Engineer: The target is a ComF family protein from Rikenellaceae, possibly a single domain of it: MSILSDIIADVRSLVVPRSCPICGGPMPRGQTVVCTACEATAPLTMLWEERANAMHERFWGLLPVEEASALLWYVEGSPWRDAVHRFKYAGRWLSAYDLGRWYGALLRESGAYADVDVIIPVPLHWRRRLWRGYNQAEYLAEGMAREMGLEVDRHSLCRHRYNASQTSQSHADRWDNVEGIFRVRNGKALENKHILLVDDVFTTGATIMSLGETILRAVPSARLSVAVLATTRRSLRLEP

The starting binder is a nanobody, numbered sequentially along its chain: EVQLVESGGGLVQAGGSLRLSCVASGITIENSYMAWYRQPPGNERDWVATIWRDRTDYADSVKGRFTVSRDNAKNTLYLQMNSLEPEDTATYYCWDLFARIWGQGTLVTVSS

Structure prediction before any mutation:
Amino acid sequence: MSILSDIIADVRSLVVPRSCPICGGPMPRGQTVVCTACEATAPLTMLWEERANAMHERFWGLLPVEEASALLWYVEGSPWRDAVHRFKYAGRWLSAYDLGRWYGALLRESGAYADVDVIIPVPLHWRRRLWRGYNQAEYLAEGMAREMGLEVDRHSLCRHRYNASQTSQSHADRWDNVEGIFRVRNGKALENKHILLVDDVFTTGATIMSLGETILRAVPSARLSVAVLATTRRSLRLEP
Amino acid sequence: EVQLVESGGGLVQAGGSLRLSCVASGITIENSYMAWYRQPPGNERDWVATIWRDRTDYADSVKGRFTVSRDNAKNTLYLQMNSLEPEDTATYYCWDLFARIWGQGTLVTVSS
Repeated sequence: MSILSDIIADVRSLVVPRSCPICGGPMPRGQTVVCTACEATAPLTMLWEERANAMHERFWGLLPVEEASALLWYVEGSPWRDAVHRFKYAGRWLSAYDLGRWYGALLRESGAYADVDVIIPVPLHWRRRLWRGYNQAEYLAEGMAREMGLEVDRHSLCRHRYNASQTSQSHADRWDNVEGIFRVRNGKALENKHILLVDDVFTTGATIMSLGETILRAVPSARLSVAVLATTRRSLRLEP
Repeated sequence: EVQLVESGGGLVQAGGSLRLSCVASGITIENSYMAWYRQPPGNERDWVATIWRDRTDYADSVKGRFTVSRDNAKNTLYLQMNSLEPEDTATYYCWDLFARIWGQGTLVTVSS
């Protein structure tokens, strides 16, 4: 009984919640991610409509990026901000996947991402992975991949991680200062690929730039695009 | 030894043109991510232009006036600067992402 109930709950966790994750209201038939009212008022950035947009400009001179976009503006005091916070910190698997499906459908419809070959979620810092047991960007990427008809590569890239092997590592000494150290484990799989890097929030872009540089140094034939769930106007230098 | 050496700078009247060169040695610049930056007197380095494969991008202040290109056979990056303005006065540097090196710079002075 409880095992079957747990299996049913796990299966339902793969679908859009029956209540709107933004406002908590009922979900009309035909809506899969948010209700009609929240969809109509969503603070969408629309950055995917133009290649040379404000987020793409953040990479100029720093990292060669083909396309760059974010789904949502992070609006202080908005229910959407609270939903993105719950996604980022509460780890609700359903919300991340469902937002990913919505985002992926929008990017597919735009046509600008049609030649992407693979989606790679930005690897979670090893310390945070131990704490959560999963990477939020992975679920976002899976939802996007489903709608865009792509595969998710979780294994060709890694972030420096603590291993329980015989190699000891002082927590105070080294890894606090190596945030953003990435490695390419399978460069051959990435050769000549147009990679869509997926993360949850864009602020300074430092993580994306570090990962992107690592990829291109190891695999010069690769091409990069960037998609994140949320950003702010200040992060894109549209506001002080 | 890996080096980038800029040349072609000098004094030019407003409205004039210059072509800067950045010759790479010790590395191959084909398919590299390369950029031009400039540092006006007393200011920080500002991005000017980039080239990545067949794509070029420009700062708003130089669009339509400057053109970045490269000659893979000569292992050289170029910046063609037209319709120069006094505000273009700066030391110009080239940058290679993969080698993580700057050139030594070449000074451009635009007189009114």

How does it sit?

Analyst: All structures and outcomes here come from computation, with nothing measured at the bench. The binder's Y33 in CDR1 and framework residues Y37 and W47 meet the target loop running from W60 to P64. In CDR2, W52 rests on the target's P64, R53 hydrogen-bonds to the backbone of P220 and S221, and R55 pairs with E66. In CDR3, L97, F98 and R100 lie against a target helix carrying E213, L216 and R217.

Engineer: The first candidate swaps R100->D in the binder. Is binding gained or reduced?

Analyst: Greatly reduced, the prediction says. R100 forms a salt bridge with the target's E213 but also lies near the positive R217. Aspartate reverses both relationships, and no reliable pose emerges. In this setting, the design may depend on arginine's reach to E213. The start remains the working design.

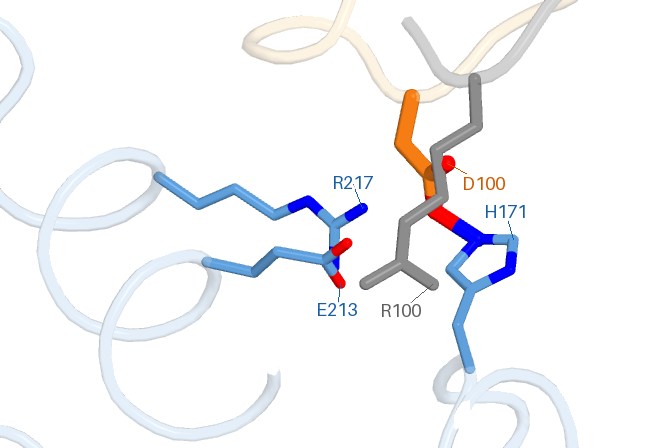
R100->D beside target H171, E213 and R217, with the old side chain gray, the new one orange and target residues blue. These views use one predicted model apiece and draw its polar contacts as dashes; the text goes by what most predictions agree on, which may be fewer bonds.

Engineer: Gain, loss or no change from F98->W?

Analyst: A predicted loss. The binder's F98 lies against the target's L216 and R217, and its backbone hydrogen-bonds to R217. Tryptophan's larger ring may fit poorly there, though its placement is too uncertain to tell.

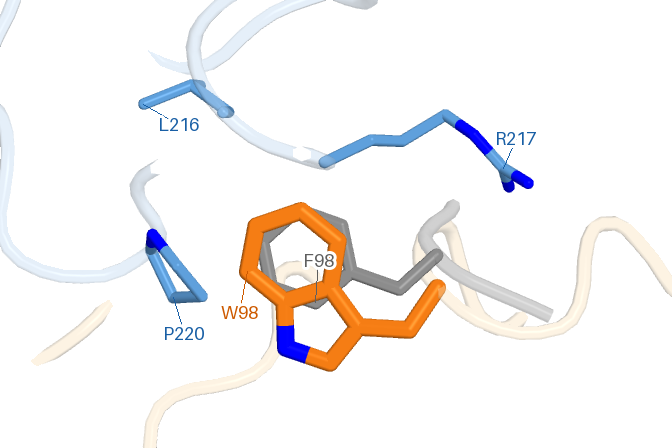
F98->W, overlaid on the earlier pose, with target L216, R217 and P220.

Engineer: Does W52->Y retain, exceed or fall short of the working design's binding?

Analyst: It is predicted to fall short. The binder's W52 covers the target's P64, and proline rings often stack well on aromatic faces. Tyrosine offers a smaller face, which may be why the complex has no dependable pose.

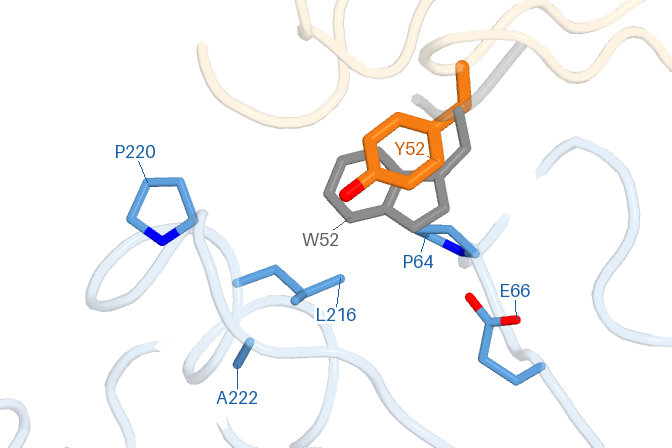
W52->Y with target P64, E66, L216, P220 and A222.

Engineer: In which direction does F98->Y push binding?

Analyst: Steeply downward in the prediction. Tyrosine only adds a hydroxyl to the ring, yet the binder loses its clear placement. That polar tip may be unwelcome near the target's hydrophobic L216.

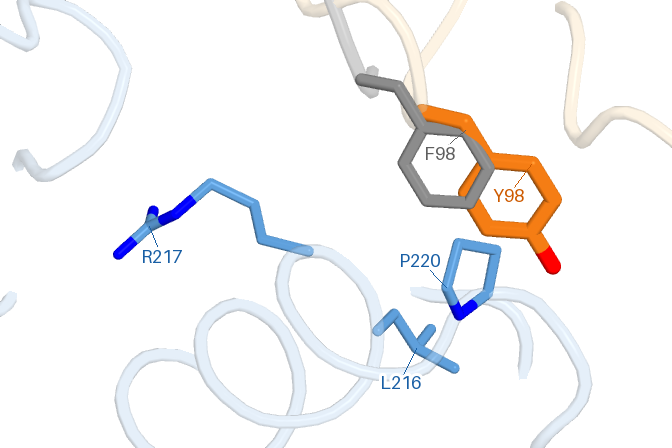
F98->Y with target L216, R217 and P220.

Engineer: What is the net effect of F98->H?

Analyst: A large predicted loss, again without a trustworthy pose. Histidine is smaller and more polar than phenylalanine. All the replacements tried here add a polar group and alter the shape, so I infer that a plain hydrocarbon ring suits this spot. F98 stays.

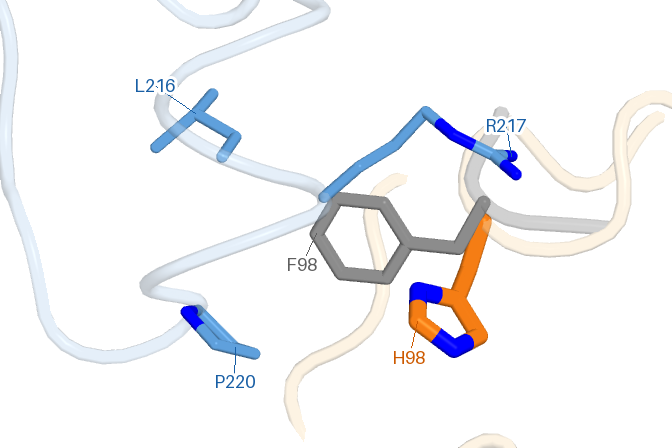
F98->H, overlaid on the earlier pose, with target L216, R217 and P220.

Engineer: Is binding gained or reduced with T50->L and R100->D together?

Analyst: Sharply reduced, as modelled. The binder's T50 only grazes the target's G61, while R100 supplies the bridge to E213. The double swap yields no convincing pose. R100->D alone already fares badly in this background, so we learn only that leucine does not rescue it.

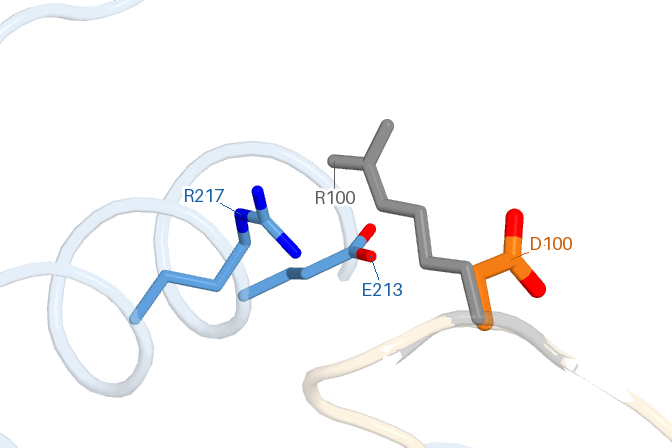
R100->D, overlaid on the earlier pose, with target E213 and R217.

Engineer: Gain, loss or no change from L97->F?

Analyst: A predicted gain, and this becomes the working design. The binder's L97 touches only the target's E213. Phenylalanine keeps that contact and also reaches L62, L63, P64 and L216, apparently filling a hydrophobic space between loop and helix.

Other binder residues adjust. Y33 and T50 gain hydrogen bonds to the backbone of the target's F59 and G61, respectively, and D57 gains one to W60. Meanwhile R53 lets go of P220 and S221, and R55 loses its bridge to E66.

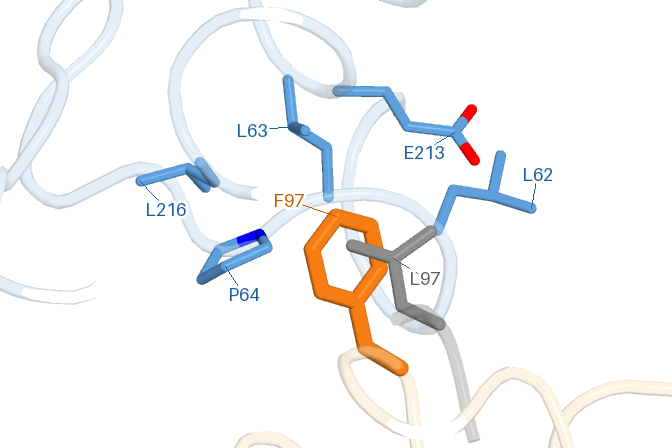
L97->F with target L62, L63, P64, E213 and L216.

Engineer: Does adding N31->G and T56->S retain, exceed or fall short of that design's binding?

Analyst: It exceeds it in the prediction, and both swaps carry forward. Neither position, in CDR1 and CDR2 respectively, holds a steady target contact before or after. Elsewhere, the binder's R55 regains its salt bridge with the target's E66, and D57 forms one with R51. Smaller side chains might let the loops settle differently, but that is conjecture, and neither swap can be credited alone.

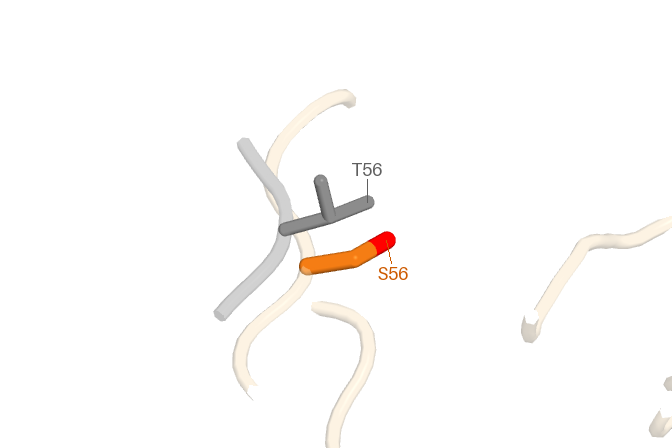
T56->S, with no target residue near enough to draw.

Engineer: In which direction does R55->Y push binding?

Analyst: Far downward, by prediction. The binder's R55 lies against the target's R51, despite their like charges, and bridges to E66. Tyrosine cannot supply that charge pairing, and the pose becomes uncertain. A long, positive side chain seems useful here.

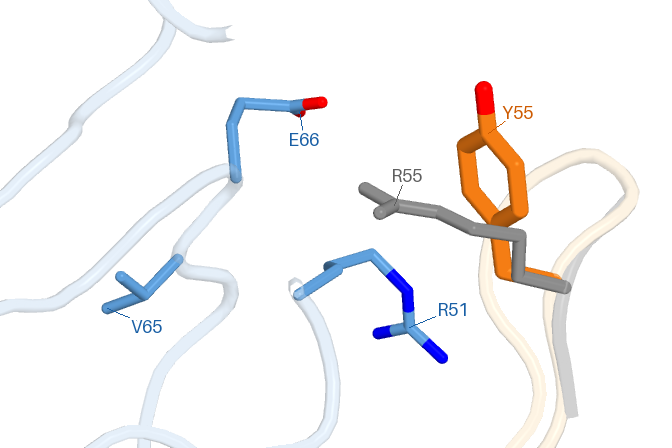
R55->Y, overlaid on the earlier pose, with target R51, V65 and E66.

Engineer: What is the net effect of R53->L?

Analyst: A heavy predicted loss. In the working design, the binder's R53 also bridges to the target's E66 while resting against R223. Leucine removes the like-charge pairing with R223 but gives up the bridge, and no clear pose remains. It is probably a poor match for such charged surroundings.

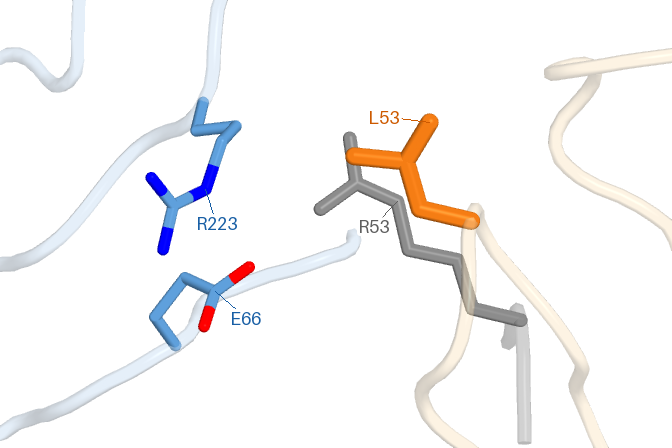
R53->L with target E66 and R223.

Engineer: Is binding gained or reduced with Y33->F?

Analyst: Much reduced in the model. The binder's Y33 hydrogen-bonds to the backbone of the target's F59, G61 and L62. Phenylalanine still sits against G61, L63 and P64, but those bonds vanish. Since the swap removes only the hydroxyl, that group appears to be an important anchor on the loop.

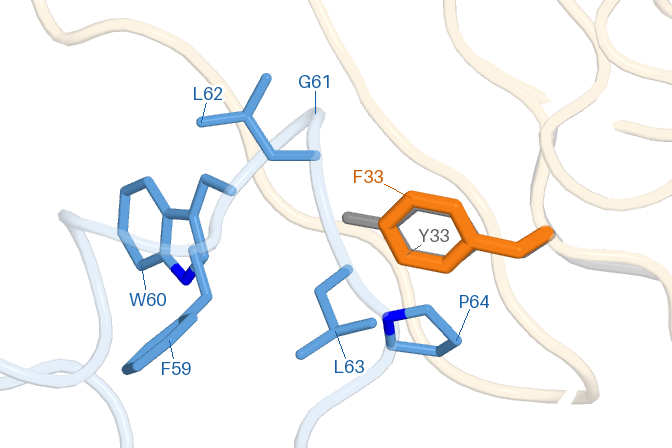
Y33->F with target F59, W60, G61, L62, L63 and P64.

Engineer: Gain, loss or no change from Y33->G?

Analyst: A large computed loss. Glycine removes the ring as well as the hydroxyl, leaving no side chain to hold the target loop. Whereas phenylalanine still has a recognizable pose, this candidate does not, which suggests the ring helps seat the binder. Y33 stays.

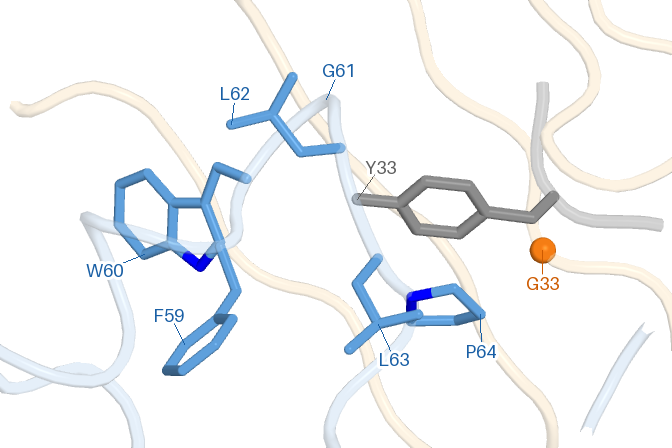
Y33->G with target F59, W60, G61, L62, L63 and P64.

Engineer: Does W52->M retain, exceed or fall short of the working design's binding?

Analyst: It is predicted to fall far short. The binder's W52 now hydrogen-bonds to the target's E66 as well as covering P64. Flexible methionine has neither a flat ring nor a hydrogen-bond donor in its side chain, and the placement becomes unreliable. Together with the tyrosine result, this points to a preference for tryptophan's broad face.

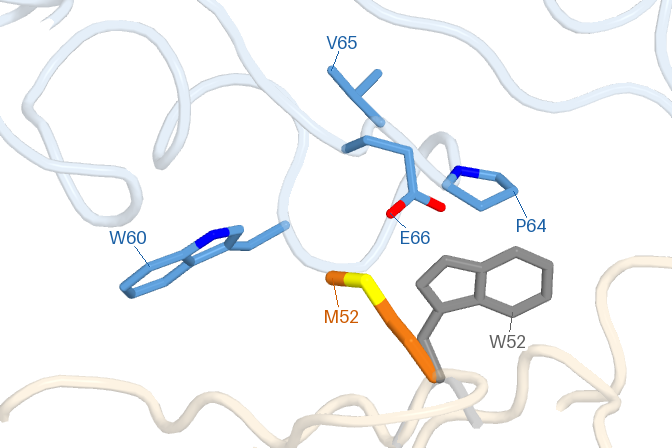
W52->M, overlaid on the earlier pose, with target W60, P64, V65 and E66.

Engineer: In which direction does R100->D push binding in the present working design?

Analyst: Upward, the prediction says, so it is kept. The binder's R100 bridges to the target's E213 while pressing against the like-charged R217. D100 gives up E213 and forms a salt bridge with R217, which the binder's F97 now touches too. The gain comes even though the R55 bridge to E66, the D57 bridge to R51 and the packing of R53 against R223 are lost.

The same swap is strongly unfavorable in the starting design. Perhaps F97 secures the helix well enough to make the E213 bridge dispensable, but G31 and S56 are also new, so the cause is not isolated.

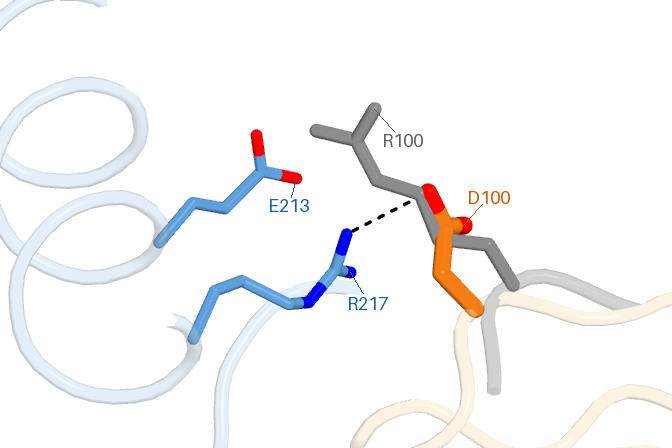
R100->D with target E213 and R217.

Engineer: Which design comes out best overall?

Analyst: The one carrying N31->G, T56->S, L97->F and R100->D. Its predicted binding is far better than the start's, with moderate confidence in the interface. Its sequence is: EVQLVESGGGLVQAGGSLRLSCVASGITIEGSYMAWYRQPPGNERDWVATIWRDRSDYADSVKGRFTVSRDNAKNTLYLQMNSLEPEDTATYYCWDFFADIWGQGTLVTVSS

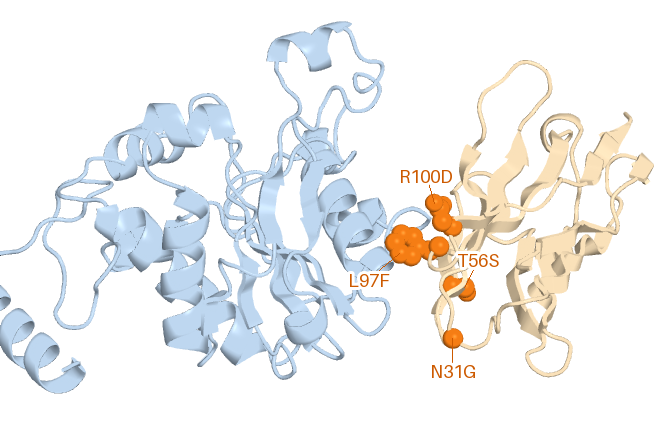
The whole final complex, with the target pale blue, the binder pale orange and side chains that differ from the start as orange spheres.

Engineer: What does this target want from a binder?

Analyst: The predictions favor aromatic cover and backbone hydrogen bonds along the target's F59 to P64 stretch. On the binder, that means tyrosine at 33, hydroxyl included, and tryptophan at 52, supported by Y37, W47 and T50. They favor phenylalanine at 97, spanning the target's loop and helix, and at 98, which ends up against P64 and P220.

At the charged edges, they favor arginine at binder positions 53 and 55, near the target's E66 and R51. Aspartate at 100, facing R217, is favored only with the other retained swaps in place. The changes to avoid, on these predictions, are losing the hydroxyl at 33, shrinking the side chain at 52, putting rings with polar groups at 98, and replacing the arginines at 53 or 55 with uncharged residues such as those tried.